The target is a CzcE family metal-binding protein from Pseudomonadota, possibly a single domain of it. The site is formed by a proline-rich stretch near the N-terminus and two strands joined by a short loop.

Target sequence: MTPTQRAALFGSPAPVPTATRTITLASGMKYVNVNSGETVAFKAEAQTVAWTFLESIQGTSVRMSTILPDIPESQGIWVHVSRSKLLTP

The binder is a 126-residue nanobody, numbered sequentially rather than by an antibody scheme.

Starting sequence: DVQLVESGGGLVQAGGSLRVSCAASGRTSTLLGMGWFRQAPGKEREFVAAIDLADGDTYYADSVKGRFTISRDSAKNTVYLQMNSLKPEDTAVYYCAAVPPLAIVRLRAESSYGYWGQGTQVTVSS

Backbone model:
Amino acid sequence: MTPTQRAALFGSPAPVPTATRTITLASGMKYVNVNSGETVAFKAEAQTVAWTFLESIQGTSVRMSTILPDIPESQGIWVHVSRSKLLTP
Amino acid sequence: DVQLVESGGGLVQAGGSLRVSCAASGRTSTLLGMGWFRQAPGKEREFVAAIDLADGDTYYADSVKGRFTISRDSAKNTVYLQMNSLKPEDTAVYYCAAVPPLAIVRLRAESSYGYWGQGTQVTVSS
């Protein structure tokens, strides 16, 4: 599975202005929390990338480097995707 | 649908200072960044400085760090490049550029810029 195909399991790229918030990646950061279906911009030193997360029925955790492999700052950070409020009663 | 107009170029002696301006007009509300590139005769166009229009963070080429400052006037959609301690190797046409909505924004990369000004000449004499 290519890096692009692996990232697609968790969502898709989105234009940066569609993000509702921006998370600046910092040294020593271990976790970020995002909602199912949320579009979030991740700001690093060399680039900003916006991502729309797929709805996750039970919630999930994924390494940020799986979604953003070209961002060195993503190494060692887990993304916690909260369970979907749309897909769960 | 975005127009960029540079001004403020000119002739200056080495060690001097100059400020160039870039006014953006049109559909500017979605621009993600603005920056300056320069091209000397016979050379490829190179990145100089950029500002992230969302948070005001600034980025500089190593060759200009500490000498050049990019800033903006948020009320007027205008970006400035203050150039201090100018050297003859800073002689170039300086281009203002702006970043349209993109999924991946690299403020130091020419490929992220979709709108360009006509350029303004800066000449630094010995």

At the start, the nanobody's CDR3 forms backbone hydrogen bonds with target Val16, Thr48 and Ala50, CDR2 aspartates pair with target Lys43, and CDR1 lies against target Val16 and Pro17. Every structure and binding outcome here is computed, with nothing measured. Each variant edits the working design, the best nanobody so far, and is compared with it.

## Variant 1

The edit p.Ile104Thr replaces a CDR3 isoleucine that rests against target Val49. Predicted affinity is higher, and this becomes the working design. Threonine keeps the Val49 contact, so the contacts do not explain the gain. Both side chains are β-branched, a shape suited to an extended backbone, but threonine is smaller and more polar.

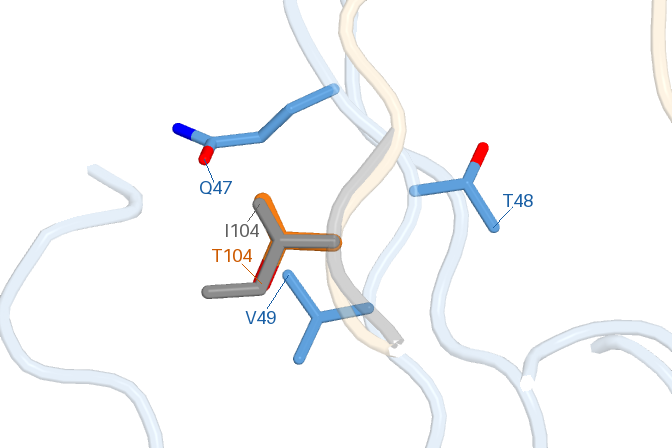
The edit p.Ile104Thr beside target Gln47, Thr48 and Val49, with the old side chain gray, the new one orange and target residues blue. These views use one predicted model apiece and draw its polar contacts as dashes; a bond that most other predictions lack is treated as absent in the text.

## Variant 2

Next comes p.Tyr59Phe/p.Val105Ala/p.Arg106Ile. In CDR2, Tyr59 grazes target Lys43 and Glu45. In CDR3, Val105 touches target Val16 and bonds to Thr48 backbone to backbone, while Arg106 lies along target Gln47. The combination is computed to be strongly unfavorable, and no reliable complex emerges. Alanine may leave a gap beside Val16, though the three effects cannot be separated.

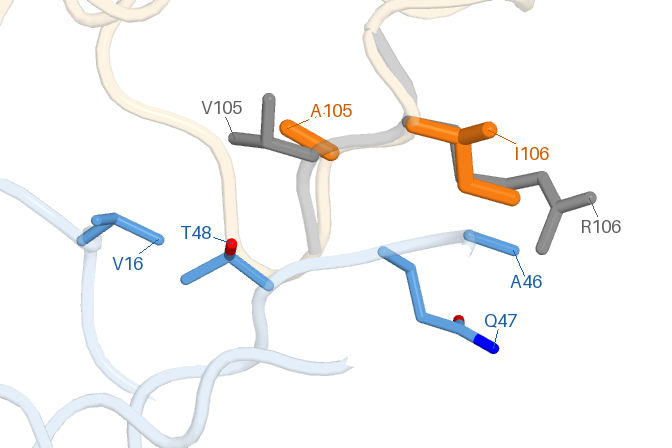
The edits p.Val105Ala/p.Arg106Ile, overlaid on the earlier pose, with target Val16, Gln47 and Thr48.

## Variant 3

All of p.Pro101Tyr/p.Arg106Ala/p.Leu107Met falls in CDR3, where the original residues meet target Pro17, Gln47 and, marginally, Ala46, respectively. The set is predicted to be severely damaging, leaving the binding mode uncertain. Proline restricts its own backbone, so tyrosine could loosen the loop as well as crowd Pro17, but it is not tested alone.

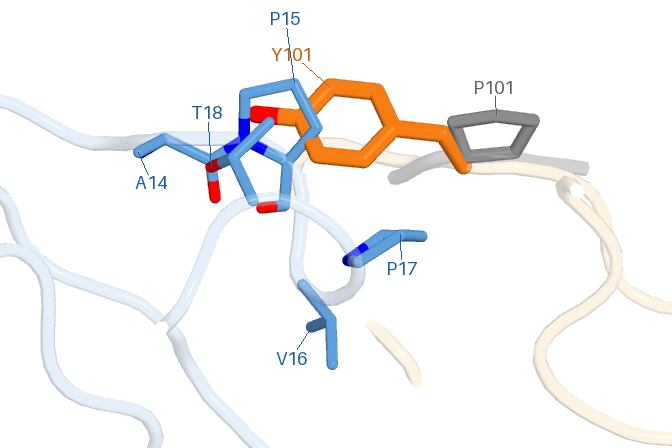
The edit p.Pro101Tyr, overlaid on the earlier pose, near target Ala14 through Thr18.

## Variant 4

In p.Asp55Ser/p.Asp57Trp/p.Arg106Gln, both CDR2 aspartates start in salt bridges with target Lys43, and the arginine touches target Gln47. Predicted affinity is far lower, and the nanobody cannot be placed with confidence. Removing two negative charges around the lysine is a plausible cause, as is the bulk of tryptophan.

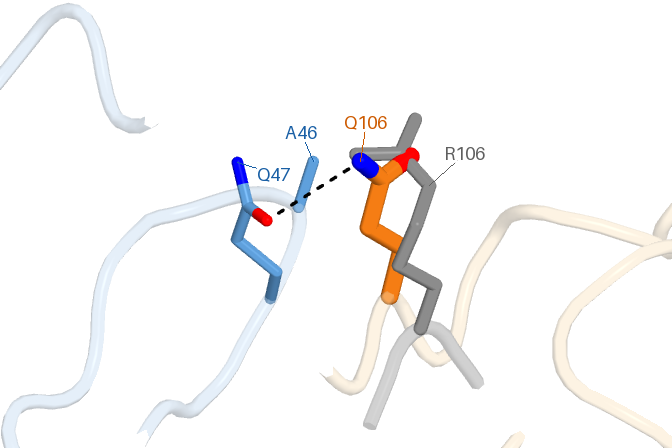
The edit p.Arg106Gln beside target Ala46 and Gln47.

## Variant 5

The single edit p.Val105Ile adds one carbon to the side chain touching target Val16, on a residue whose backbone bonds to target Thr48. It is computed to be highly unfavorable. Both interactions persist, so the contacts leave the loss unexplained. The space between these two parts of the target may fit valine closely.

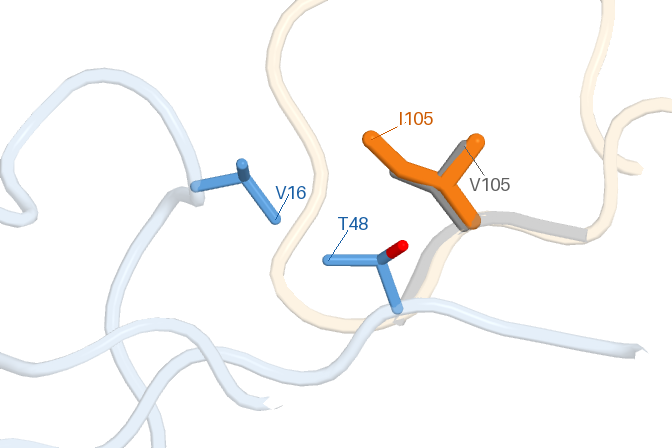
The edit p.Val105Ile with target Val16 and Thr48.

## Variant 6

Three contact residues change in p.Asp52Trp/p.Ala103Thr/p.Arg108Tyr. CDR2 Asp52 pairs with target Lys43. CDR3 Ala103 sits against target Pro13 and Ala14 and bonds to the Ala50 backbone, while Arg108 holds target Glu45 by a salt bridge and a hydrogen bond to its backbone. Predicted affinity is lower.

Trp52 spreads over target Lys43 and Ala46 through Thr48 and bonds to the Glu45 backbone. Thr103 adds target Pro15, Tyr108 rests on target Ala46, and the unedited Tyr59 engages both Glu45 and Ala46. These added contacts apparently fail to repay the loss of two salt bridges.

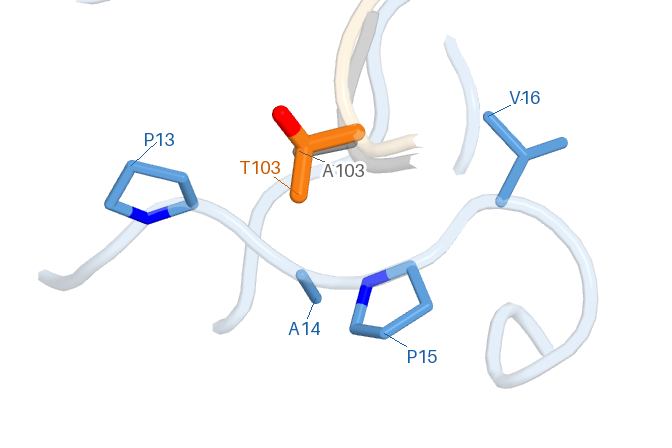
The edit p.Ala103Thr beside target Pro13 through Val16.

## Variant 7

The edits p.Asp57His/p.Leu102Tyr/p.Leu107Arg affect a salt bridge to target Lys43, a CDR3 residue backbone-bonded to target Val16, and a slight touch on target Ala46, respectively. Together they are predicted to be damaging.

His57 scarcely reaches Lys43, while Tyr102 keeps its backbone bond. Arg107 hydrogen-bonds to the target backbone from Ala44 through Gln47 and to Thr48. Elsewhere, binder Arg106 pairs with target Asp70 and Tyr59 meets target Glu45, but Arg108 loses its bond to the Glu45 backbone. That loss and the broken Lys43 bridge may outweigh the additions.

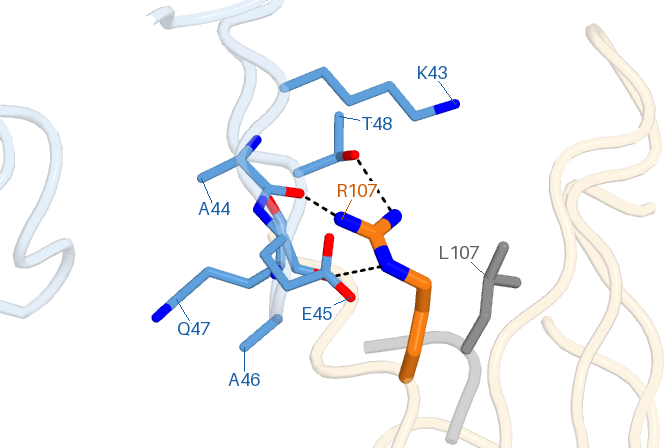
The edit p.Leu107Arg with target Lys43 through Thr48.

## Variant 8

In p.Thr30Ile/p.Ala103Met/p.Arg106Gln, the CDR1 threonine initially touches target Pro17, the alanine lies against target Pro13 and Ala14 with its backbone bonded to Ala50, and the arginine meets target Gln47. The result is computed to be very unfavorable, with no dependable docking. Methionine may be too long for the alanine's niche, although either companion edit could be responsible.

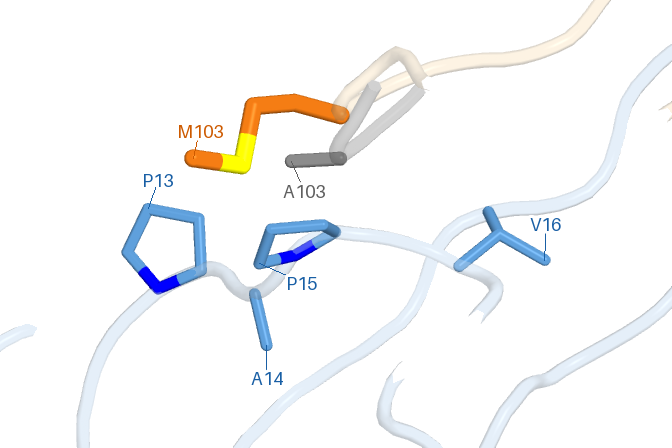
The edit p.Ala103Met near target Pro13 through Val16.

## Variant 9

With p.Asp55Arg/p.Leu102Pro/p.Arg108Lys, the residues replaced are a salt-bridge partner of target Lys43, a backbone partner of target Val16, and the arginine holding target Glu45. Predicted affinity drops sharply, and the complex is poorly defined. Two explanations are chemically reasonable: Arg55 brings positive charge toward a lysine, and Pro102 has no amide hydrogen to offer for backbone pairing.

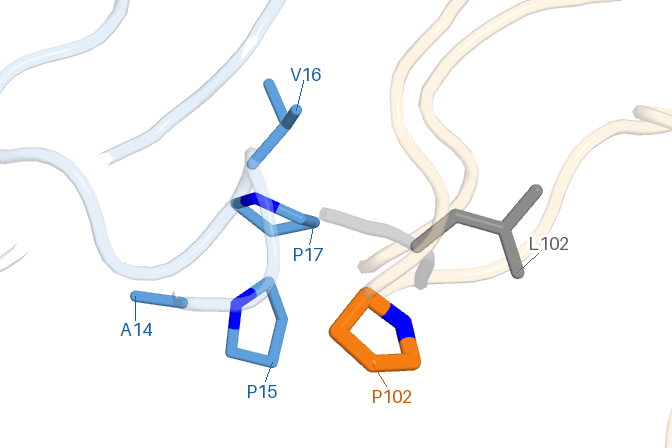
The edit p.Leu102Pro, overlaid on the earlier pose, with target Ala14 through Pro17.

## Variant 10

On its own, p.Asp57Asn neutralizes one of the aspartates paired with target Lys43 while preserving its shape. This is computed to be unfavorable. Asn57 makes only marginal contact with the lysine, suggesting that the charge contributes in this setting.

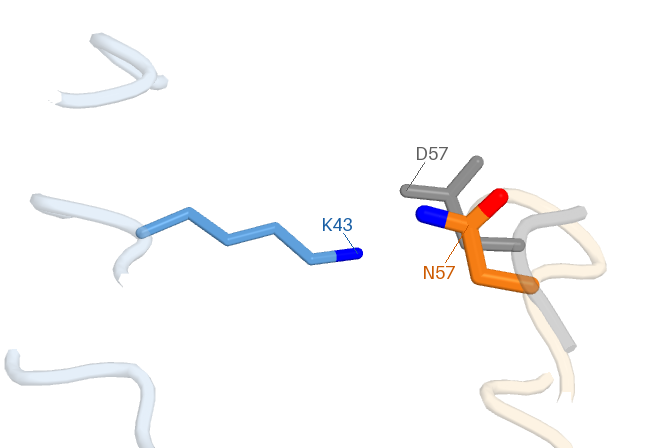
The edit p.Asp57Asn beside target Lys43.

## Variant 11

The combination p.Leu32Val/p.Asp57Asn/p.Arg106Ser spans all three CDRs. Leu32 touches target Val16, Asp57 pairs with target Lys43, and Arg106 lies along target Gln47. It is predicted to be advantageous, and all three edits join Thr104 in the working design.

Val32 now rests against target Pro17, while Asn57 and Ser106 only brush the target. The unedited Tyr59 settles against target Glu45 and Ala46 and bonds to the Glu45 backbone, a bond that Arg108 gives up. Since Asn57 alone lowers predicted affinity, the gain presumably depends on Val32, Ser106 or the combination, perhaps by letting the loops seat differently.

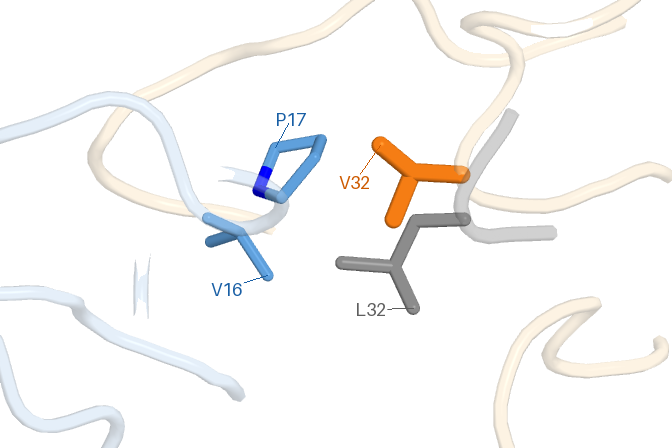
The edit p.Leu32Val with target Val16 and Pro17.

## Variant 12

The edit p.Pro101Leu puts a flexible aliphatic side chain in place of the CDR3 ring that lies against target Pro17. Predicted affinity is much lower, and no trustworthy arrangement is found. Hydrophobicity alone seems insufficient here; proline's compactness or its hold on the backbone probably matters.

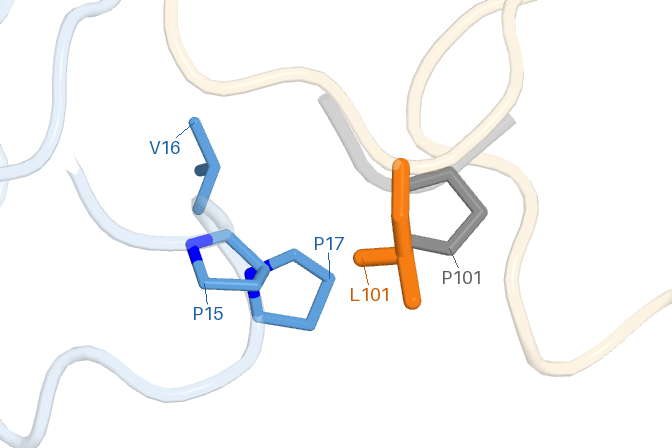
The edit p.Pro101Leu near target Pro15, Val16 and Pro17.

## Variant 13

At the same contact with target Pro17, p.Pro101Phe introduces an aromatic ring. The edit is predicted to be severely damaging, and the nanobody's placement is again uncertain. Aromatic rings often stack well on proline, but this result, like those with leucine and tyrosine, suggests a position that needs a small, rigid residue.

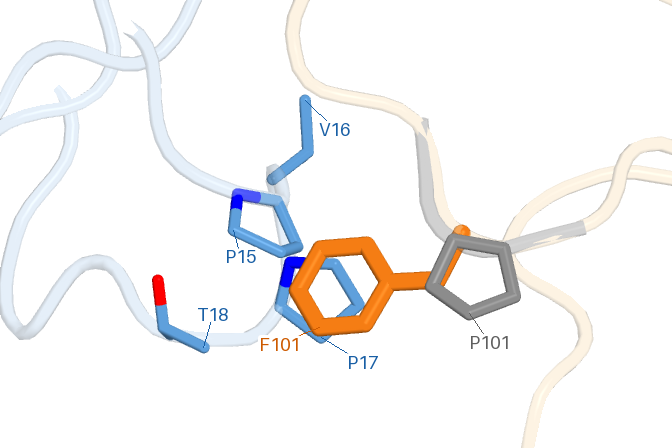
The edit p.Pro101Phe, overlaid on the earlier pose, with target Pro15 through Thr18.

## Variant 14

In p.Asp52Glu/p.Tyr59His/p.Ser106Ala, the aspartate starts paired with target Lys43. The tyrosine hydrogen-bonds to that lysine and to the target's Glu45 backbone while resting on Glu45 and Ala46, and the serine skims target Ala46 and Gln47. The trio is computed to be strongly unfavorable, yielding no credible complex. Glutamate keeps the charge but extends it farther, and histidine lacks tyrosine's reach, so either could disturb the network around Lys43.

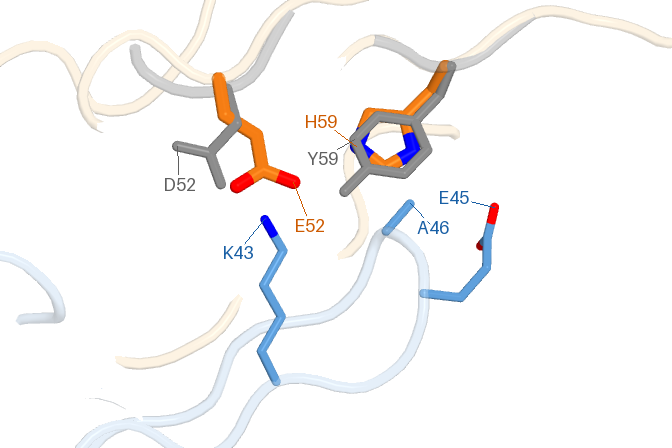
The edits p.Asp52Glu/p.Tyr59His, overlaid on the earlier pose, with target Lys43, Glu45 and Ala46.

## Variant 15

The edits p.Asp55Ile/p.Tyr59Trp/p.Arg108Leu replace a salt-bridge partner of target Lys43, the tyrosine bonded to Lys43 and Glu45, and the arginine that pairs with target Glu45 and touches Ala46. Predicted affinity falls steeply, with the binding mode unresolved. More hydrophobic side chains would leave the target's two charges without these polar partners, a likely cost that cannot be assigned to any one edit.

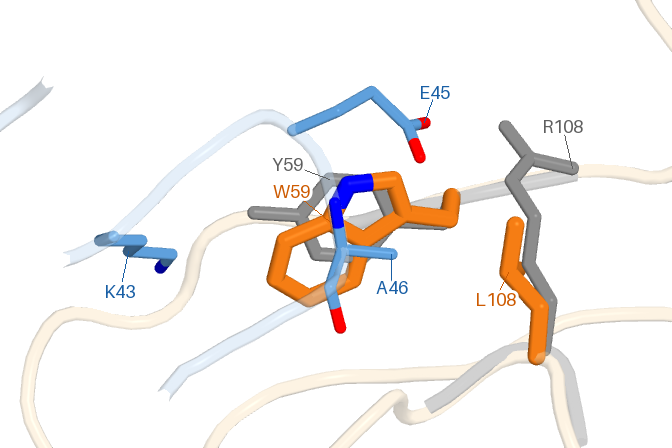
The edits p.Tyr59Trp/p.Arg108Leu, overlaid on the earlier pose, with target Lys43, Glu45 and Ala46.

## Variant 16

Before p.Asp52Asn/p.Thr104Ser/p.Leu107Asn, Asp52 pairs with target Lys43, Thr104 touches target Val49, and Leu107 forms a backbone bond with target Ala46. The set is predicted to be very damaging and gives no reliable structure of the complex. Modest as the edits look, they remove a charge, a β-branch and a hydrophobic side chain, any of which might matter.

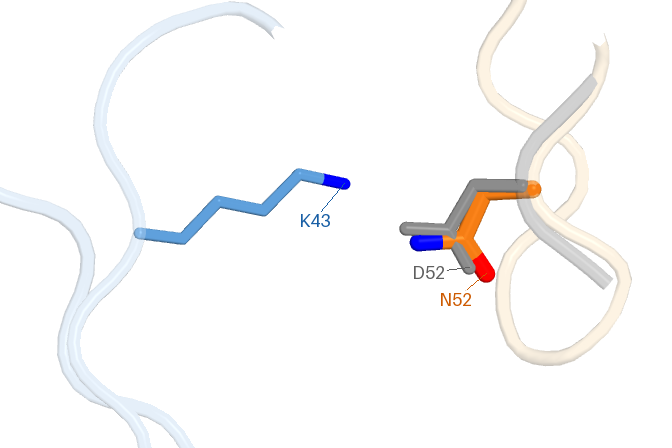
The edit p.Asp52Asn, overlaid on the earlier pose, beside target Lys43.

## Variant 17

The edit p.Asp52Ser changes only the CDR2 aspartate at position 52, a salt-bridge partner of target Lys43. It is computed to be highly unfavorable, and no convincing docking remains. Serine is short and neutral, so the lost charge pair is the likely cause. Tryptophan in variant 6 may have been less costly because it supplied other contacts.

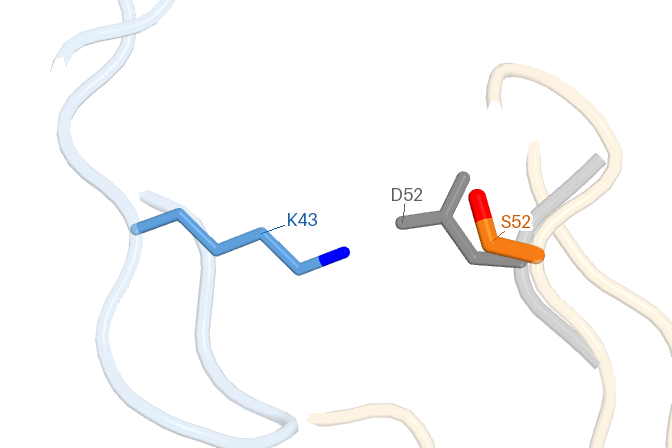
The edit p.Asp52Ser, overlaid on the earlier pose, beside target Lys43.

## What the target wants

The best design is variant 11, carrying p.Leu32Val/p.Asp57Asn/p.Ile104Thr/p.Arg106Ser. Its interface is modelled with confidence, and its predicted affinity is far higher than that of the starting nanobody.

Final sequence: DVQLVESGGGLVQAGGSLRVSCAASGRTSTLVGMGWFRQAPGKEREFVAAIDLADGNTYYADSVKGRFTISRDSAKNTVYLQMNSLKPEDTAVYYCAAVPPLATVSLRAESSYGYWGQGTQVTVSS

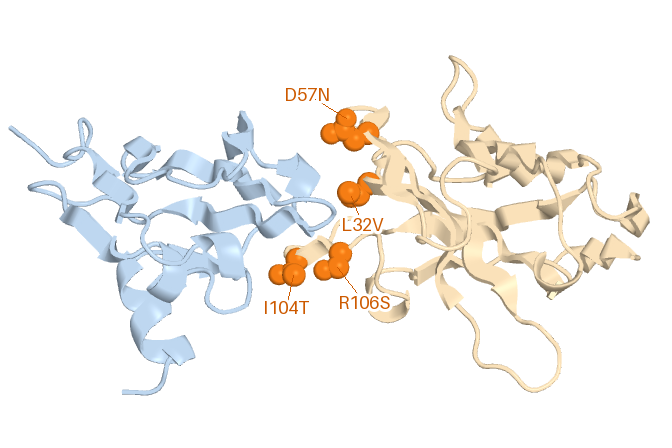
The whole final complex, with the target pale blue, the binder pale orange and side chains that differ from the start as orange spheres.

The predictions favor a CDR3 that pairs with the target backbone, through binder positions 102, 103, 105 and 107 to target Val16, Ala50, Thr48 and Ala46, respectively. Its preferred side chains are compact: proline at 101 against target Pro17, threonine over isoleucine at 104 beside target Val49, and valine over isoleucine at 105. Ala103, Val32 and Ser106 fit this pattern, though none is tested alone.

Around the target's charged residues, the predictions favor complementary polar groups. Binder Asp52 and Asp55 pair with Lys43, Arg108 pairs with Glu45, and Tyr59 hydrogen-bonds to both. The evidence is most direct for Asp52. The charge at 57 appears helpful in isolation, yet the best design does without it.

The changes to avoid, by these predictions, are larger side chains at 101 or 105, loss of the charge at 52 and, less certainly, proline at 102 or hydrophobic replacements facing target Lys43 and Glu45. Extra contacts from bulky residues do not raise predicted affinity in the variants that give up salt bridges to make them.